# Shaping a minibinder against a parvulin-type domain

The target is the PpiC domain of a probable parvulin-type peptidyl-prolyl cis-trans isomerase from Bordetella pertussis: KMEYKVRHILVEDEKTANDLLAQVKSNKNKFDDLAKKNSKDPGSAERGGDLGWAPATNYVQPFAEAVTKLKKGQLVDKPVQTQFGWHVIQVDD

The starting design is an 84-residue minibinder: SEFDEVLEENFEEEDREEIREAFEKAREEALEKYRKGDEKGMRKVLRKSMAEIFKKLEEKYGEDGEDGFIKLLWVMMRILEKAL

The predicted pose of the binder on its target:
């Protein structure tokens, strides 16, 4: 089973997700701080959005699909919508 | 079940029942909102309920429980995805 090291930021609306994505694209070092300040995911926000290592099957389908298309170090091109809101996703490894 | 396995592997027995009760209540409220077409209300219920559950767990388990928190969150989200 392939595992991915993933981090994400979950927010309620697309406009916020796009703004955060743009900031991360300009400087990936901001991801940790932006997740802590903005993410609505209580399980990872305090960890800078870090979800650790897991197979893609751990995630709900739209998120899992996005993760499997990303390469090591890659950030999504656009926020991903799930039933829980909008996600900015990066695969660290 | 995977939910039961995550609880047994990561959390003390007294916390497991509290988590089950809180999740069952959250699921019932979210489904009620979903059936009425109130998708914003459904998401608000889910986020609030999950935040309350994890606040208590974070206070008790701290950094040592972080992997368990992540596993629990995503198994609950997958259960909700299938129910919705």
């Amino acid at each position: 089973k392939m595992e991915y090291k993933v981090r994400h930021i979950l927010v309620e609306d697309e406009k916020t997700a796009n703004d955060l994505l743009a900031q991360v694209k300009s400087n990936k070092n901001k991801f940790d701080d932006l997740a802590k300040k903005n993410s609505k995911d209580p399980g990872s926000a305090e960890r800078g959005g870090d979800l650790g290592w897991a197979p893609a099957t751990n995630y709900v389908q739209p998120f899992a699909e996005a993760v499997t298309k990303l390469k090591k170090g890659q950030l999504v091109d656009k926020p991903v919508q799930t039933q829980f809101g909008w996600h900015v996703i990066q695969v660290d490894d | 079940s995977e939910f039961d396995e995550v609880l047994e592997e990561n959390f003390e027995e007294e916390d497991r029942e509290e988590i089950r009760e809180a999740f069952e209540k959250a699921r019932e409220e979210a489904l009620e909102k979903y059936r009425k077409g109130d998708e914003k209300g459904m998401r608000k219920v889910l986020r609030k309920s999950m935040a309350e559950i994890f606040k208590k767990l974070e206070e008790k388990y701290g950094e040592d429980g972080e992997d368990g928190f992540i596993k629990l969150l995503w198994v609950m989200m997958r259960i909700l995805e299938k129910a919705l």

The target site offers hydrophobic surface at Leu51, Tyr59, Val60, Phe63 and Phe84, a helix beginning at Pro42 and Gly43, and charges at Glu12, Lys40, Glu46 and Arg47. The binder meets it mainly with its third and fourth helices. All structures and binding effects here are computed rather than measured, and they may be mistaken. Each mutant is made from, and compared with, the incumbent, the best design so far.

## 1. F54L and W74R

The binder's Phe54, in helix 3, touches target Pro42, while its Trp74, in helix 4, lies against target Leu51, Tyr59 and Phe63. What do F54L and W74R do?

Predicted affinity falls sharply, and the model cannot place the binder reliably. A charge aimed at hydrophobic surface is a plausible cause, though either mutation could contribute.

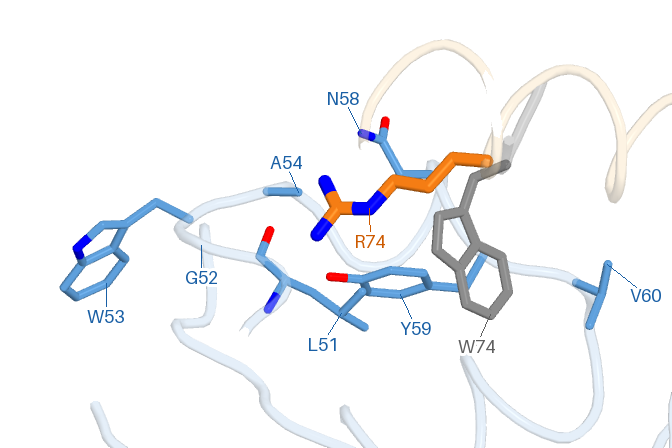
W74R, overlaid on the earlier pose near target Leu51 and Tyr59, with the old side chain gray, the new one orange and target residues blue. Here and below, any dashes link polar atoms that lie close in one sampled model; only those that persist from model to model count as bonds in the text.

## 2. D67E

Asp67, in binder helix 4, only grazes target Arg47. Does lengthening it with D67E matter?

The mutant scores about level with the incumbent, which stays. Glu67 finds no lasting partner, suggesting that extra reach offers little here.

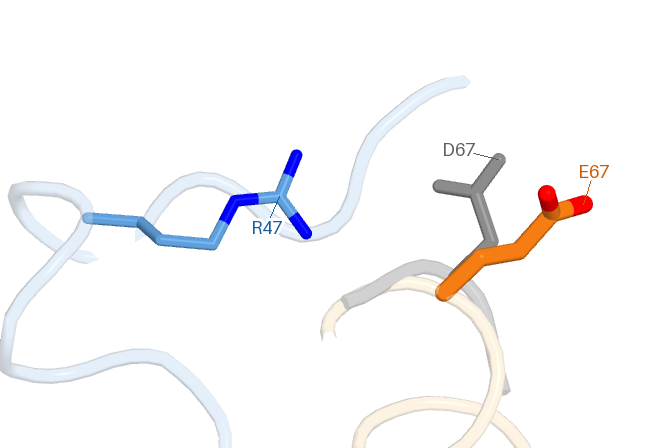
D67E beside target Arg47.

## 3. E66W

The binder's neighboring Glu66 rests against target Arg47 and forms a salt bridge with it. How does E66W fare?

It is far superior by the score and becomes the incumbent. Trp66 lies against target Arg47 and Asp50 and hydrogen-bonds to the backbone of Gly43. Elsewhere, binder Arg43 gains a salt bridge to target Glu12, and binder Ala51 and Phe54 reach target Pro42 and Gly43, respectively. The broad ring probably seats the binder more snugly than the charge pair does.

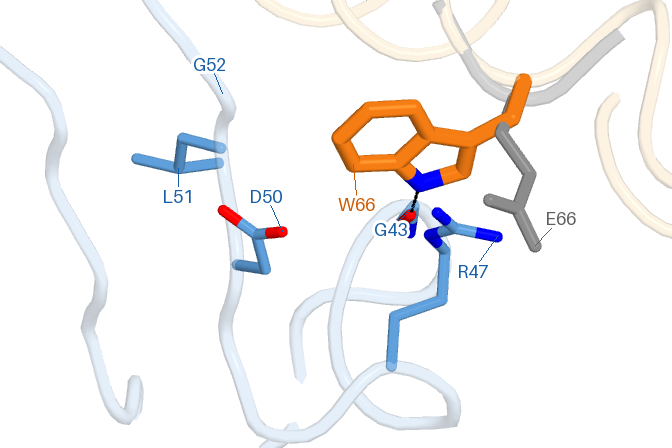
E66W among target Gly43, Arg47 and Asp50.

## 4. K40R and R43H

In binder helix 3, Lys40 skims target Glu12, while Arg43 pairs with that charge and touches target Gln83 and Phe84. What follows from K40R with R43H?

This mutant is much less likely to bind, by the model. Arg40 remains marginal. His43 keeps both packing partners and hydrogen-bonds to the target's Gln83 backbone, but lacks the salt bridge, which may explain part of the drop.

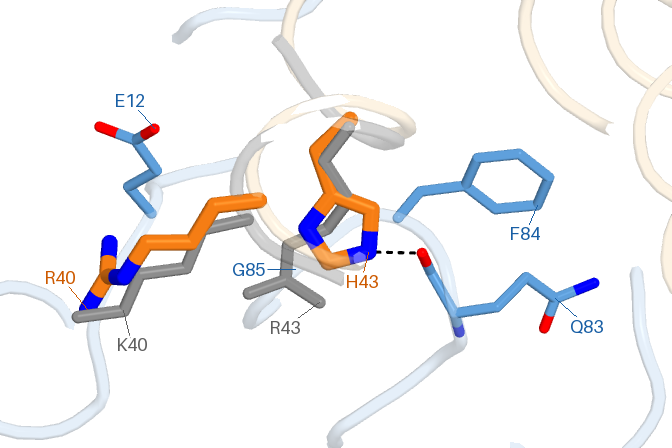
R43H and K40R near target Glu12, Gln83 and Phe84.

## 5. R78V and L80F

In binder helix 4, Arg78 lies along target Asn58, Tyr59 and Val60, hydrogen-bonding to the Asn58 backbone, and Leu80 meets target Phe84. What about R78V with L80F?

The pair scores below the incumbent. Phe80 still meets Phe84, but Val78 retains only Tyr59 and Val60. Valine's short, nonpolar side chain cannot supply the hydrogen bond, a likely cost.

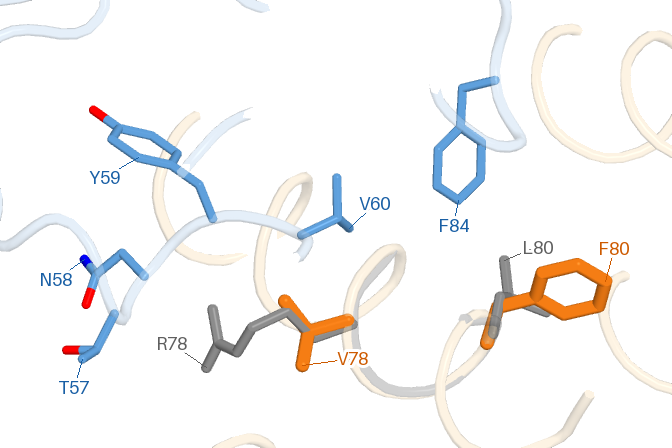
R78V and L80F with target Asn58, Tyr59, Val60 and Phe84.

## 6. R78Q and E81Q

A turn beyond Arg78 and its bond to target Asn58, binder Glu81 touches target Val60 and hydrogen-bonds to the Gln61 backbone. What if R78Q and E81Q neutralize both?

The result is expected to be a much weaker binder, with no dependable bound arrangement. Charge or reach may matter at one or both positions.

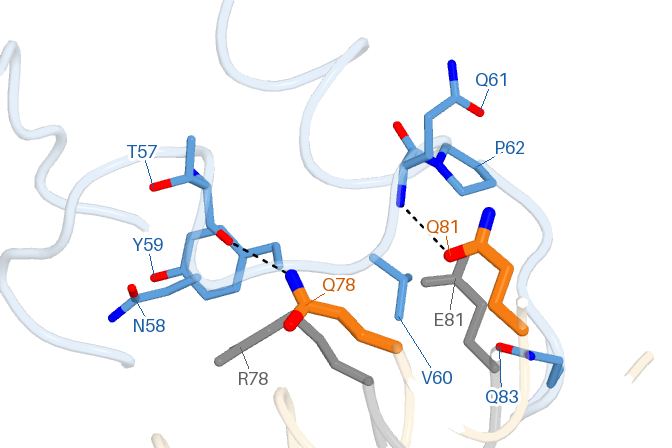
R78Q and E81Q near target Asn58, Val60 and Gln61.

## 7. W74F

Binder Trp74 now contacts target Leu51, Tyr59, Val60 and Phe63. How does another aromatic, introduced by W74F, compare?

It scores far below the incumbent, and its placement becomes uncertain. This single mutation suggests that the patch needs tryptophan's larger double ring.

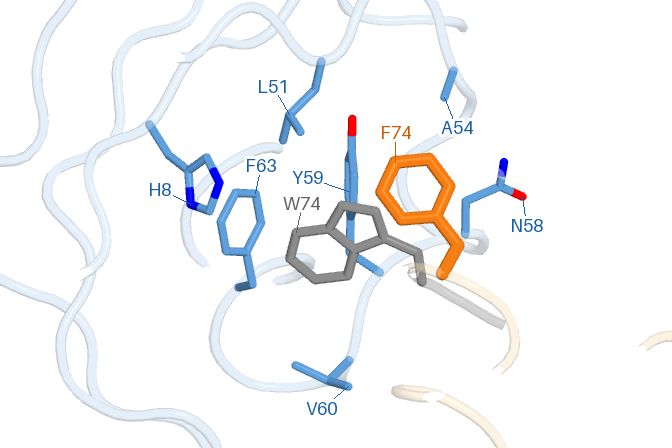
W74F among target Leu51, Tyr59, Val60 and Phe63.

## 8. I70M

Ile70, in binder helix 4, sits against target Gly43 and Leu51. What does the unbranched side chain of I70M bring?

Predicted affinity falls. Met70 keeps both partners, so its contacts do not explain the loss; perhaps the stiffer isoleucine fits better.

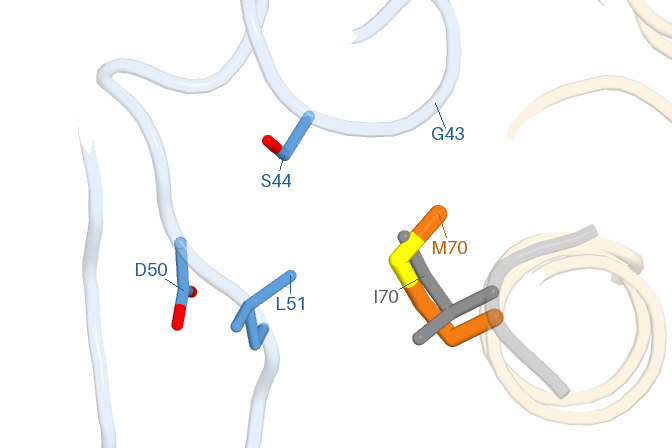
I70M beside target Gly43 and Leu51.

## 9. W74T and L84Q

Binder Trp74 covers the patch around target Tyr59, and the binder's terminal Leu84 touches target Gln83. Where do W74T and L84Q lead?

The mutant is far inferior by the score, and the model settles on no clear binding mode. Threonine probably leaves the patch uncovered, although L84Q may share the blame.

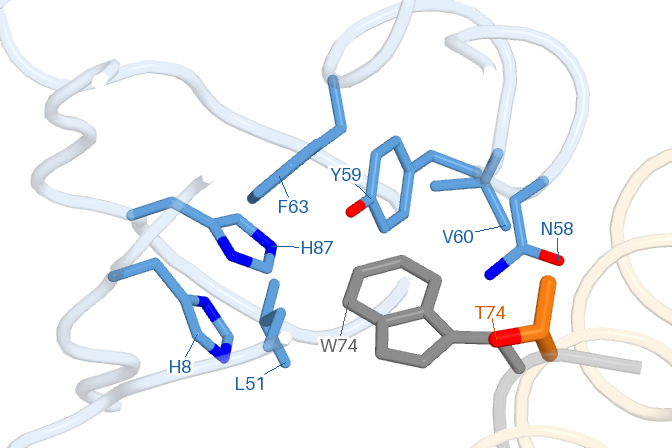
W74T, superimposed on the earlier pose, near target Leu51, Tyr59 and Phe63.

## 10. R43L and R47E

Binder Arg43 and Arg47 both form salt bridges from helix 3 to target Glu12; the latter also touches target Lys40 and hydrogen-bonds to the Phe84 backbone. What happens with R43L and R47E?

Binding becomes far less likely, by the model, and no trustworthy complex emerges. Removing both positive charges and putting an acid near Glu12 plausibly turns attraction into repulsion.

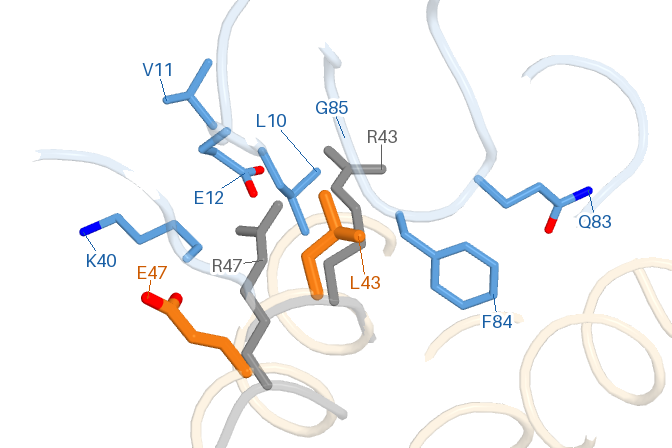
R47E and R43L, overlaid on the earlier pose, near target Glu12, Lys40 and Phe84.

## 11. M42F

Met42, in binder helix 3, hardly reaches target Gln83. Does M42F make a difference?

Predicted affinity rises greatly, and the new incumbent carries both E66W and M42F. Phe42 settles against target Phe84, probably extending the hydrophobic cover that binder Leu46, Met77 and Leu80 give that ring.

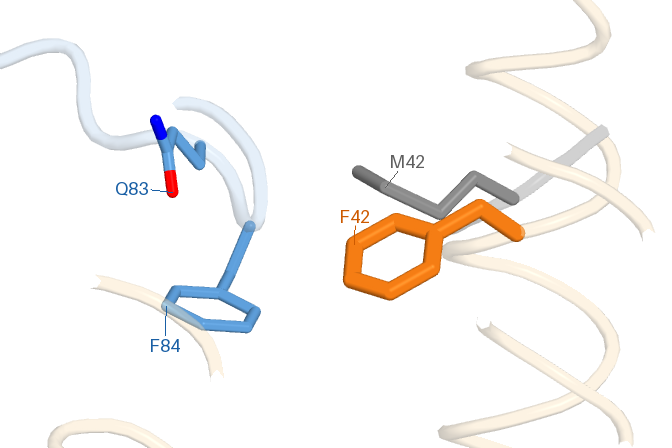
M42F beside target Gln83 and Phe84.

## 12. R43K and L46I

Binder Arg43 and Leu46 both touch target Phe84, and Arg43 also pairs with target Glu12. How do the conservative R43K and L46I perform?

They score far below the incumbent. Both new residues still touch Phe84, but Lys43 makes no salt bridge. That loss, or altered fit around the ring, could be responsible.

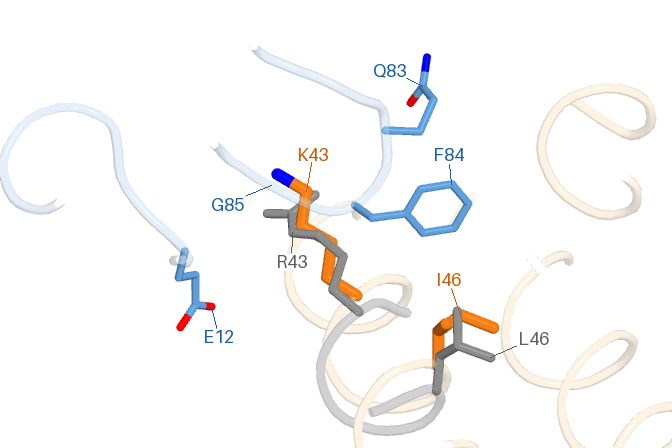
R43K and L46I near target Glu12 and Phe84.

## 13. M77N

Binder Met77 meets target Phe84 from helix 4. What is the effect of M77N?

A much weaker binder is expected. Asn77 still reaches Phe84, but a short polar amide is presumably a poor substitute for methionine against an aromatic ring.

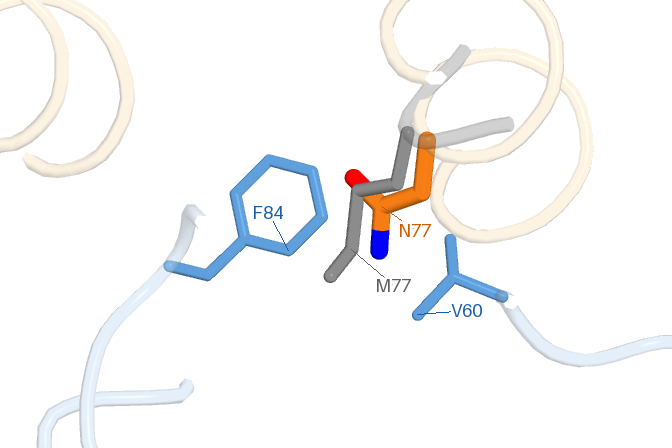
M77N with target Val60 and Phe84.

## 14. R47K and L84T

Binder Arg47 engages target Glu12, Lys40 and the Phe84 backbone, while binder Leu84 rests on target Gln83. What do R47K and L84T change?

The mutant is inferior by the score. Thr84 hydrogen-bonds to Gln83, but Lys47 loses the backbone bond and sits near the positive charge of target Lys40. Both salt bridges to Glu12 also vanish, and these losses likely outweigh the gain.

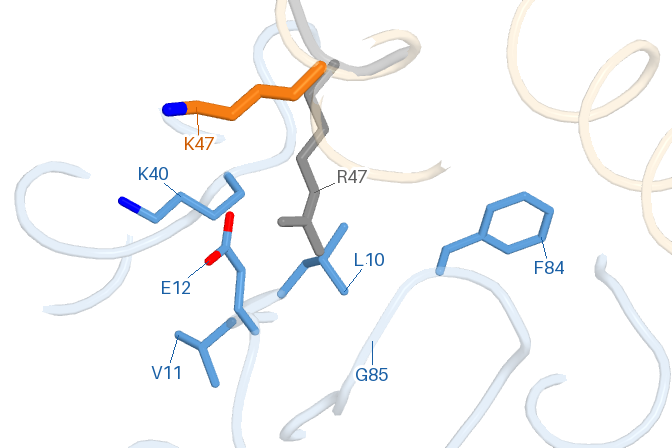
R47K among target Glu12, Lys40 and Phe84.

## 15. R43E

Binder Arg43 spans target Glu12 and Phe84. What does R43E do on its own?

Predicted affinity falls steeply. Glu43 merely brushes target Gln83, Phe84 and Gly85, and binder Arg47 loses its bond to the Phe84 backbone. Lost packing and repulsion from Glu12 are both plausible causes.

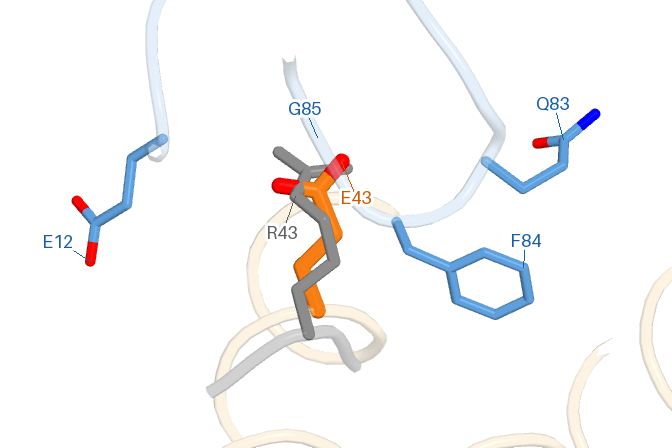
R43E near target Glu12, Gln83, Phe84 and Gly85.

## 16. F69S and E81W

In binder helix 4, Phe69 covers target Gly43, and Glu81 engages target Val60 and the Gln61 backbone. How does F69S with E81W turn out?

It is less likely to bind, by the model. Trp81 touches target Val60, Pro62 and Gln83 without the hydrogen bond, while Ser69 has no stable contact. The added surface apparently fails to repay these losses.

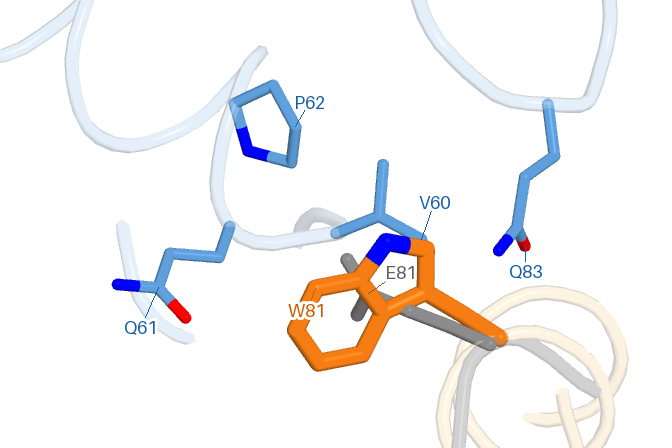
E81W among target Val60, Gln61, Pro62 and Gln83.

## 17. R47Y and R78K

Binder Arg47 pairs with target Glu12 and bonds to the Phe84 backbone, while binder Arg78 bonds to the target's Asn58 backbone. What comes of R47Y with R78K?

The mutant scores above the incumbent and replaces it. Tyr47 lies against target Glu12 and Lys40 and keeps the backbone bond. Lys78 preserves its packing and shifts its hydrogen bond to the target's Thr57 backbone. Binder Met50 gains contact with target Pro42, and binder Phe54 and Trp66 with target Glu46. Broader packing may offset the loss of both Glu12 salt bridges and Trp66's hydrogen bond, but neither mutation can be credited alone.

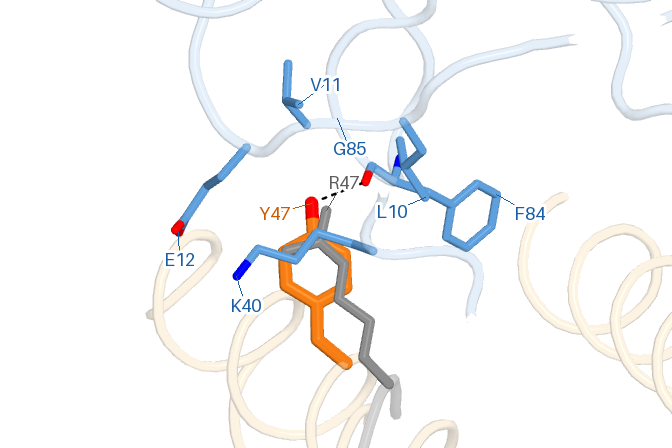
R47Y among target Glu12, Lys40 and Phe84.

## What this target wants

The best design carries M42F, R47Y, E66W and R78K, scores far above the start, and has a confidently predicted interface: SEFDEVLEENFEEEDREEIREAFEKAREEALEKYRKGDEKGFRKVLYKSMAEIFKKLEEKYGEDGWDGFIKLLWVMMKILEKAL

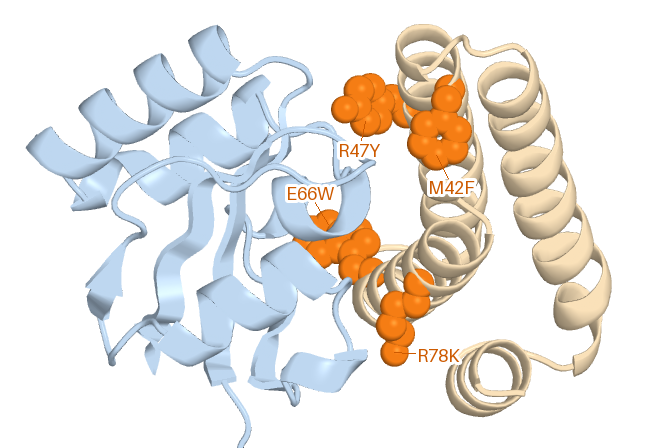
The final complex, with the target pale blue, the binder pale orange and side chains that differ from the start as orange spheres.

The predictions favor large aromatics on the binder: Trp74 against target Leu51, Tyr59 and Phe63, Trp66 along target Glu46 and Arg47, and Phe42 against target Phe84. Binder Leu46, Met77 and Leu80 complete the nonpolar surroundings of Phe84, and isoleucine is preferred to methionine at binder position 70.

They also favor keeping binder Arg43, which touches target Phe84 even when its salt bridge is absent. Side chains able to hydrogen-bond to the target backbone appear useful at binder positions 47, 78 and 81, although that evidence comes from paired mutations.

The predictions argue against shrinking or charging binder position 74, putting a short polar residue at 77, or facing target Glu12 with an acid. Even chemically similar replacements can lower predicted affinity, so shape deserves as much attention as charge.